Mutating a nanobody against a DUF1905 protein

The target is a DUF1905 domain-containing protein from Chloroflexota.

Target sequence: MSEPDNKVFDATVQKEGSFTFVAIPFSPREAWGAKPRYPVTGTINDIAVRGTLGALGKDYFLRLAAAWLRDSGIKPGEKVIVKLSLAEPRLSSSNQE

Starting nanobody sequence: QVQLQESGGGLVQPGGSLRLSCAASGSISSMNIMGWYRQTPGNQRELVATILGSIPLEYADSLKGRFTISRENAENTVYLQMNSLKPEDTAIYYCKYVGFRPNGPSTEYWGQGTQVTVSS

Predicted starting complex, target first:
Amino acid sequence: MSEPDNKVFDATVQKEGSFTFVAIPFSPREAWGAKPRYPVTGTINDIAVRGTLGALGKDYFLRLAAAWLRDSGIKPGEKVIVKLSLAEPRLSSSNQE
Amino acid sequence: QVQLQESGGGLVQPGGSLRLSCAASGSISSMNIMGWYRQTPGNQRELVATILGSIPLEYADSLKGRFTISRENAENTVYLQMNSLKPEDTAIYYCKYVGFRPNGPSTEYWGQGTQVTVSS
Repeated sequence: MSEPDNKVFDATVQKEGSFTFVAIPFSPREAWGAKPRYPVTGTINDIAVRGTLGALGKDYFLRLAAAWLRDSGIKPGEKVIVKLSLAEPRLSSSNQE
Repeated sequence: QVQLQESGGGLVQPGGSLRLSCAASGSISSMNIMGWYRQTPGNQRELVATILGSIPLEYADSLKGRFTISRENAENTVYLQMNSLKPEDTAIYYCKYVGFRPNGPSTEYWGQGTQVTVSS
């Protein structure tokens, strides 16, 4: 909850055509270090979400799948509370140290 | 404010090709989607293609394979390459720009349209 790598922010769900997403208002590089990818886990309005951040230059976004939107009931244009942290990318495939 | 300038429309024979251009200027959001829509008289505008950065997002199902959307990174100009044109492709083609902000509603702008006429 108060973890340094847990980010909480407000967002508006954005949509154009079949592309639905929330914009990331912070730098993942500054928050979690320079990485080739940023897999994330968390919630949107307390509904579980996961994915890998998309990037366009220095801007990042989390795309929301159509099935997730349908199951969650969240609509484009809606203001939401987003909570994200960096996902543990391969813990299940590697032995614990 | 965003201004859009389309060009490249005109008269072409069936089977021909055209390349449409749309240049965006003004207060350009770094996070934006641009695209092409087309309209015939008495009908709503219909999607042709959209692009995010250099990555095409969506094509209308009936047009896929004949039309290609692209964007040059150094400019805010989007292109629509239209090949194997058919009379049913005759329409006014509109450029659309949607800019996104982290904490606000998106902003939407349309170009003035460019006529494409496919006729023998």

All structures and outcomes here are computed predictions, plausible but untested by experiment.

1. With M31L, R101S and G104R, predicted binding is essentially unchanged, and the starting design remains the running best. In the binder's CDR1, Met31 lies against target Phe21 and Phe61, whereas leucine meets target Leu56. In CDR3, positions 101 and 104 both lose backbone hydrogen bonds to target Gln14. Either these contacts matter little here, or gains and losses cancel.

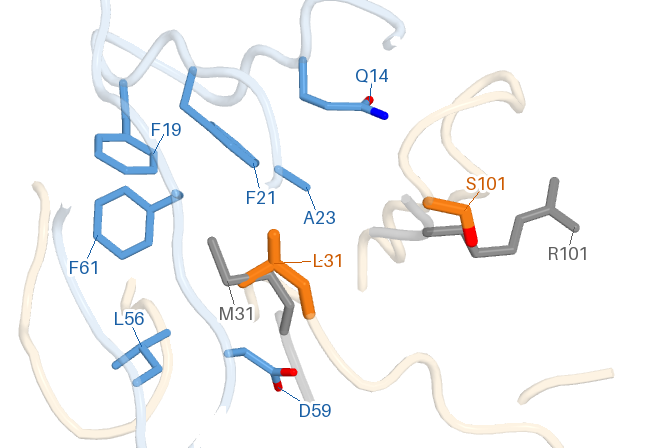
M31L and R101S near target Gln14, Phe21, Leu56 and Phe61, with old side chains gray, new ones orange and target residues blue. Throughout, dashed lines are the polar contacts of just the one model drawn; only those that persist from model to model count as bonds in the text.

2. G104T alone ranks about level with the running best and is not kept. The backbone of binder Gly104 hydrogen-bonds to target Gln14, while threonine makes no lasting contact. That bond seems dispensable in the starting design.

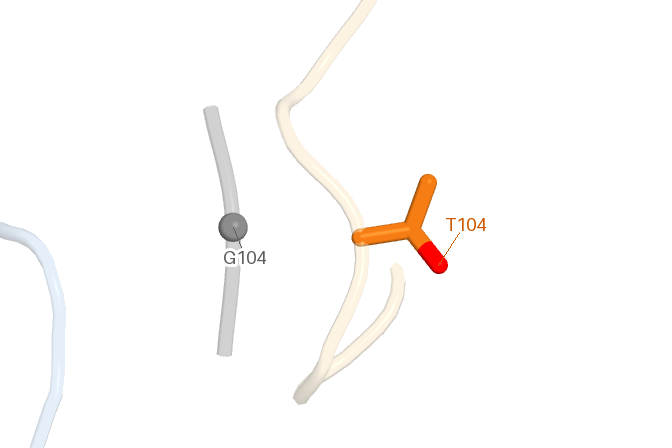
G104T, with no target residue close enough to be drawn.

3. K96Y ranks lower. Binder Lys96 forms a salt bridge with target Glu16, and with tyrosine the model cannot place the binder reliably. A bulky, neutral ring is probably a poor substitute for a positive charge beside this carboxylate.

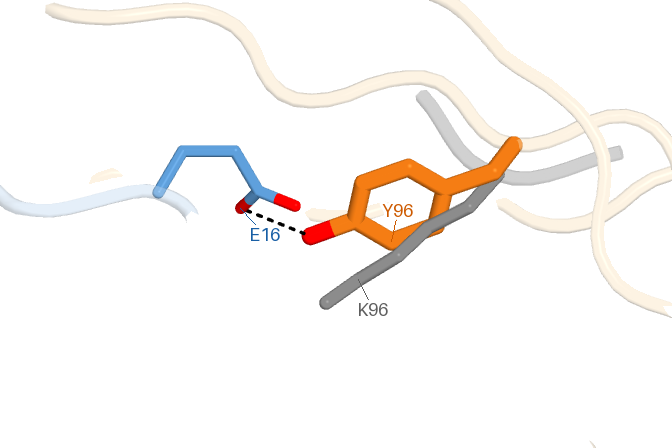
K96Y beside target Glu16.

4. With M31L, V98T and S106G, predicted affinity increases, making this variant the running best. Binder Val98 merely rests against target Glu16, but the similarly sized threonine offers it a hydrogen bond. Binder Gly106 makes a backbone hydrogen bond to target Gln14, which serine only grazes, and binder Gly104 gains one to target Thr12. Position 31 trades target Phe21 and Phe61 for Leu56 and Asp59. The added hydrogen bonds plausibly explain the gain, though no single mutation can take the credit.

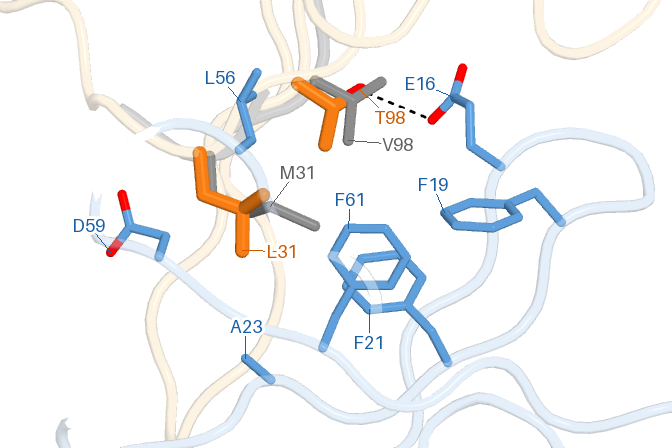
M31L and V98T near target Glu16, Phe21, Leu56, Asp59 and Phe61.

5. The variant with L31I, L52P and P102H scores below the running best. In CDR2, binder Leu52 touches target Phe19, Leu56 and Phe61, but proline reaches only Phe19. Binder His102 keeps the contact with target Pro25 and loses Ala23, while binder Ile31 exchanges target Leu56 for Phe21. Thinner hydrophobic coverage is a likely cause, although the three effects cannot be separated.

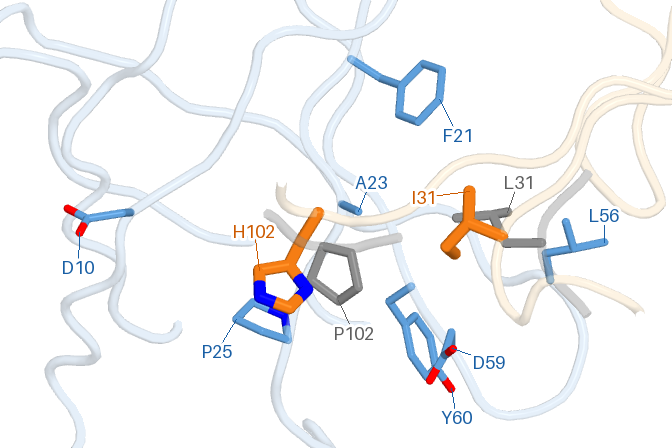
P102H and L31I near target Phe21, Ala23, Pro25, Leu56 and Asp59.

6. L52M ranks far higher and is carried forward. Methionine touches the same target residues as leucine, Phe19, Leu56 and Phe61, so the contact partners alone do not explain the gain. Its longer, unbranched side chain may settle more closely into this hydrophobic patch, and sulfur often interacts well with aromatic rings.

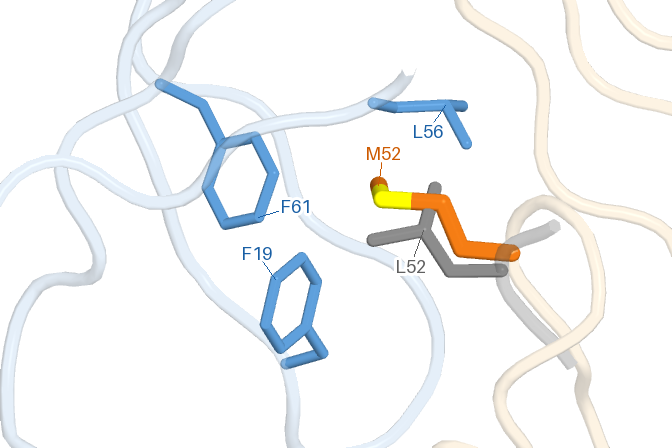
L52M with target Phe19, Leu56 and Phe61.

7. I33R, T98I and F100E together greatly reduce predicted binding. In the running best, binder Ile33 lies against target Glu16 and Phe19, binder Thr98 hydrogen-bonds to that glutamate, and binder Phe100 rests on target Gln14 and Phe21. The variant has no dependable binding orientation. Putting charges at two nonpolar positions and removing a hydroxyl could each contribute.

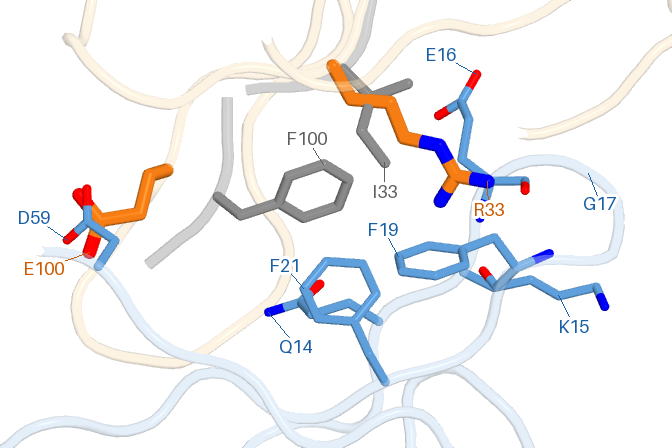
F100E and I33R laid onto the earlier design's pose, near target Gln14, Glu16, Phe19 and Phe21.

8. L57Q is far inferior by the score. Binder Leu57, in CDR2, leans on target Phe19, and with glutamine the placement of the binder becomes uncertain. The two side chains are comparable in size, which suggests that this aromatic ring needs a nonpolar partner.

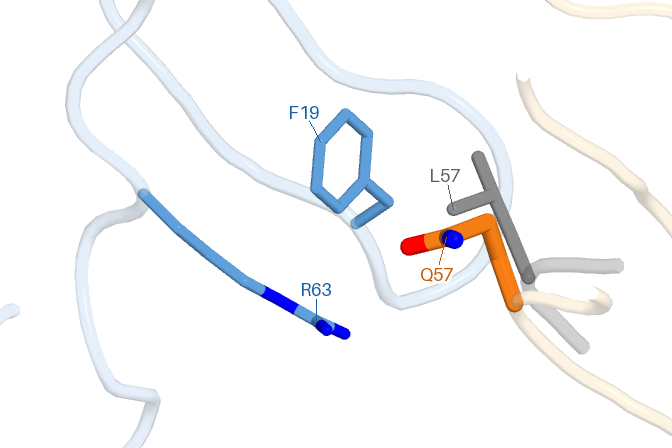
L57Q with target Phe19 and Arg63.

9. With L31I, T98L and N103T, predicted affinity decreases sharply. Binder Leu98 still touches target Glu16 but cannot supply threonine's hydrogen bond. Binder Ile31 keeps target Asp59 and loses Leu56, while binder Thr103 adds target Ala11 to the existing contact with Asp10. Hydrocarbon in place of a polar partner for the carboxylate is a reasonable suspect, but this variant does not isolate it.

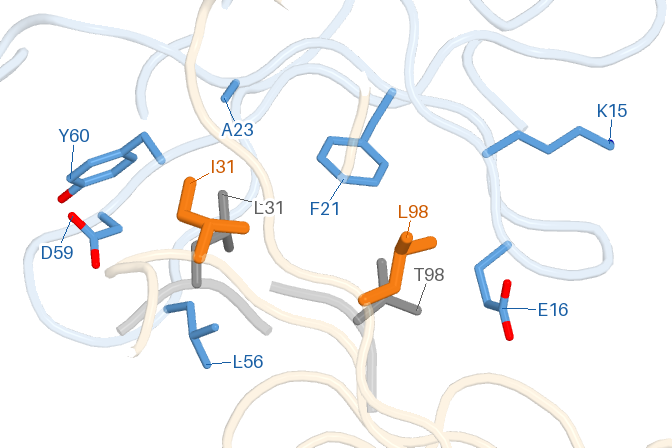
L31I and T98L near target Glu16, Leu56 and Asp59.

10. The combination of R101G, N103Y and G104R ranks lower. Binder position 101 keeps its backbone hydrogen bond to target Gln14, while position 104 loses its bond to target Thr12. Binder Tyr103 leaves target Asp10 for Pro25 and makes its own backbone bond to target Thr12, which binder Pro105 now also touches. These exchanges give no clear reason for the drop. Adding one glycine and removing another may alter the loop's preferred shape.

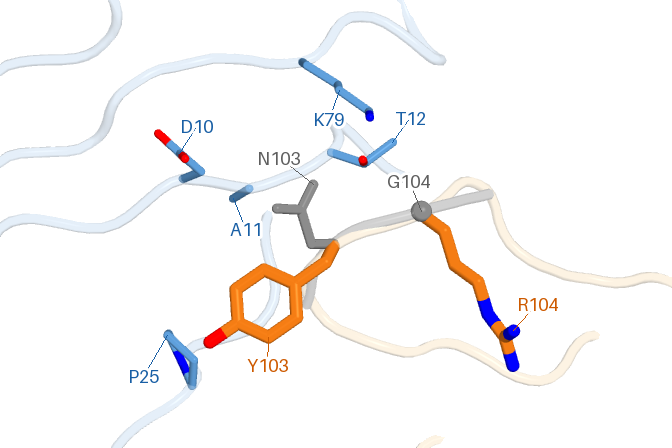
N103Y and G104R near target Asp10, Thr12 and Pro25.

11. R101V, N103Y and E108A improve predicted binding, and all three enter the running best. Where binder Asn103 touches only target Asp10, the larger tyrosine spans Asp10, Ala11 and Lys79. Binder Val101 preserves the backbone bond to target Gln14, and position 108 has no persistent contact before or after. The broader contact may help, but N103Y also appears in variant 10, so the accompanying mutations evidently matter.

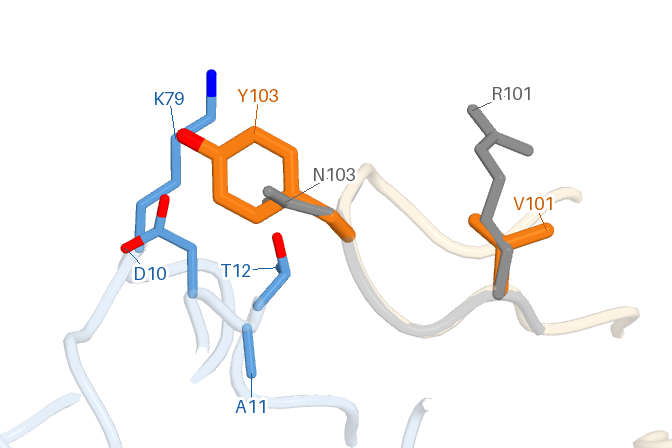
N103Y and R101V near target Asp10, Ala11, Thr12 and Lys79.

12. A variant carrying L31F, I33L and V101I scores far below the running best. Beforehand, binder Leu31 touches target Asp59, binder Ile33 sits against target Glu16, Phe19 and Phe21, and binder Val101 bonds through its backbone to target Gln14. Afterward, the model settles on no trustworthy arrangement. All three residues stay hydrophobic, so size or shape is the likelier problem.

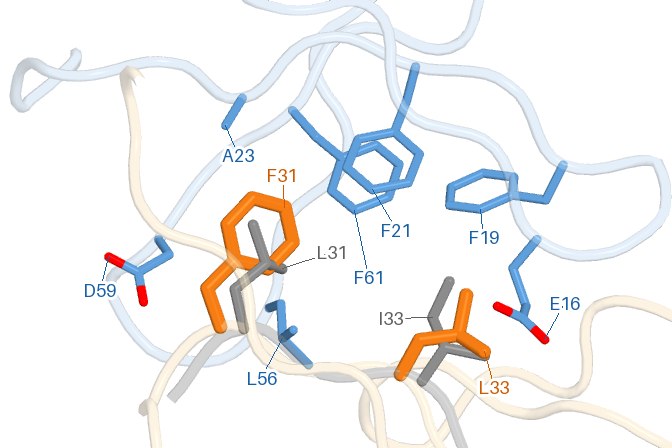
L31F and I33L near target Glu16, Phe19, Phe21 and Asp59.

13. With F100L, predicted affinity decreases steeply. The ring of binder Phe100 lies against target Gln14 and Phe21, and leucine leaves the complex poorly defined. Hydrophobicity alone appears insufficient here, perhaps because a broad, flat ring covers both neighbors in a way that leucine cannot.

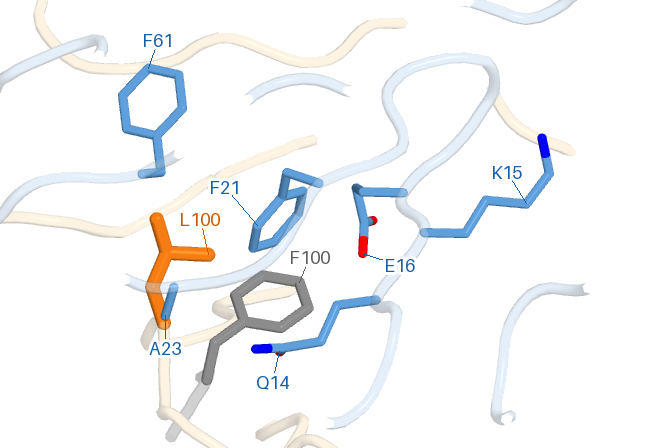
F100L near target Gln14 and Phe21.

14. G53N, F100I and P102E together rank far lower, and the binder sits differently on the target. Binder position 100 leaves target Gln14 and Phe21 for Phe19, Gly54, Leu56 and Phe61. Position 102 gives up target Ala23, Pro25 and a backbone bond with Thr12, meeting target Thr52 instead. Position 53 moves from the edge of target Leu56 to Glu16. These new contacts reflect a rearranged complex and say little about each mutation's local fit.

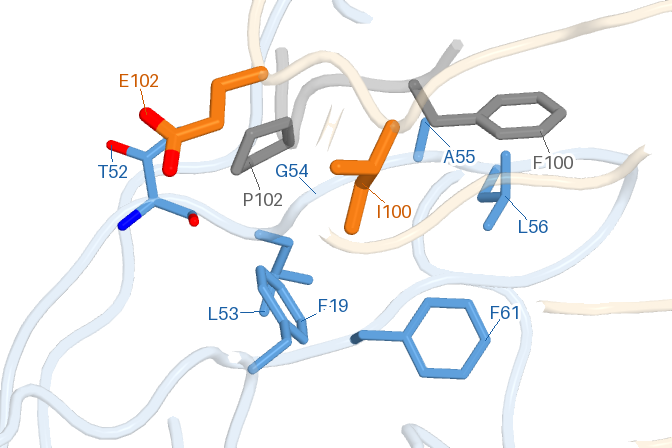
F100I and P102E, with the old binder laid onto the new pose, near target Phe19, Thr52, Gly54, Leu56 and Phe61.

15. I33L by itself strongly reduces predicted binding. Leucine keeps the contacts with target Glu16 and Phe19 but loses Phe21. Binder Leu31 gains a contact with target Ala23 and a backbone bond to target Asp59, without making up the loss. Isoleucine branches closer to the backbone than its isomer, and that shape seems to suit the space beside the two rings. This mutation could also account for much of the drop in variant 12.

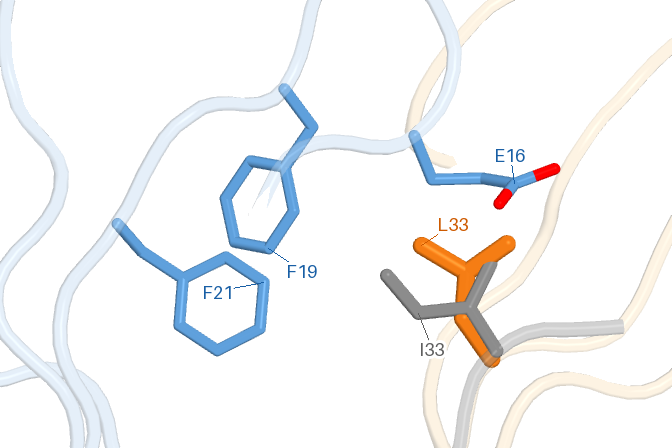
I33L with target Glu16, Phe19 and Phe21.

16. The variant with E58P, P102S and G106S is inferior by the score. Binder Glu58 hydrogen-bonds to both the backbone and side chain of target Ser18, which proline hardly reaches. Binder Ser106 loses glycine's backbone bond to target Gln14. Binder Ser102 retains proline's contacts with target Thr12, Ala23 and Pro25, so the bonds lost at 58 and 106 are the more likely explanation.

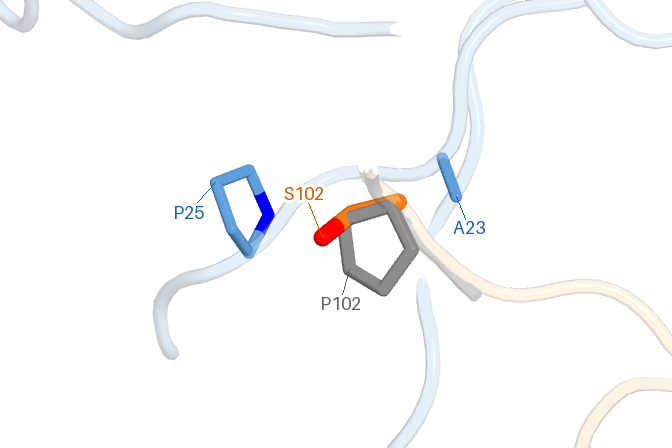
P102S with target Ala23 and Pro25.

17. L31N scores far below the running best. Binder Leu31 rests against target Asp59, and although asparagine could in principle hydrogen-bond there, the model finds no convincing way to seat the variant. In earlier designs this position also touches target Phe21, Leu56 or Phe61, so its surroundings probably favor a nonpolar side chain.

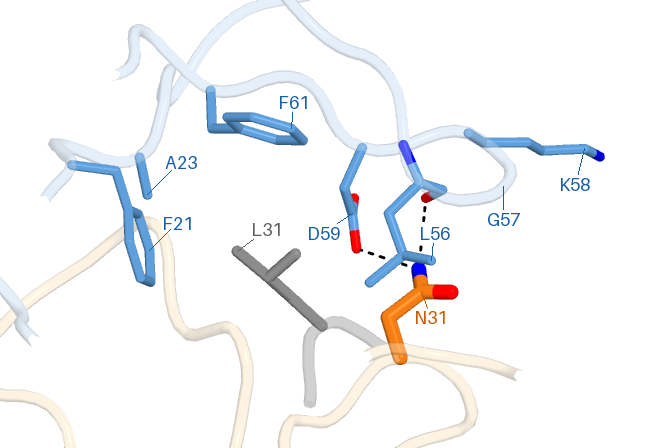
L31N near target Phe21, Leu56, Asp59 and Phe61.

The best design overall is variant 11, which ranks far higher than the start and has a confidently predicted interface. It carries M31L, L52M, V98T, R101V, N103Y, S106G and E108A.

Final sequence: QVQLQESGGGLVQPGGSLRLSCAASGSISSLNIMGWYRQTPGNQRELVATIMGSIPLEYADSLKGRFTISRENAENTVYLQMNSLKPEDTAIYYCKYTGFVPYGPGTAYWGQGTQVTVSS

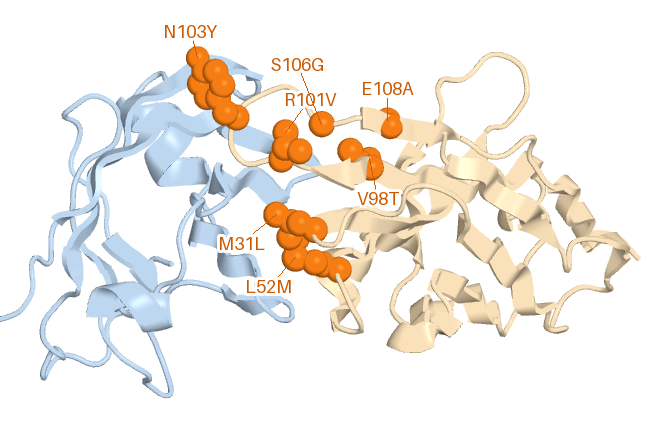
The final complex, with the target pale blue, the binder pale orange and side chains that differ from the start as orange spheres.

The predictions favor a binder that covers target Phe19, Phe21, Leu56 and Phe61 with nonpolar side chains of particular shapes: methionine at 52, isoleucine at 33, leucine at 57 and phenylalanine at 100, with leucine at 31 alongside. They also favor polar partners for target Glu16, namely the charge of binder Lys96 and hydrogen bonds from binder Thr98 and framework Tyr37. Binder Glu58 bonds to target Ser18, and binder Ser30 to target Asp59, though positions 30 and 37 are never varied.

Along target Thr12 and Gln14, the favored CDR3 makes hydrogen bonds through its backbone, with glycines at 104 and 106, while binder Tyr103 reaches target Asp10, Ala11 and Lys79. These loop preferences are less certain because they rest on combined mutations. The predictions argue against putting polar or charged residues on the hydrophobic patch, removing the partners of target Glu16, and assuming that a conservative swap such as I33L or F100L is harmless.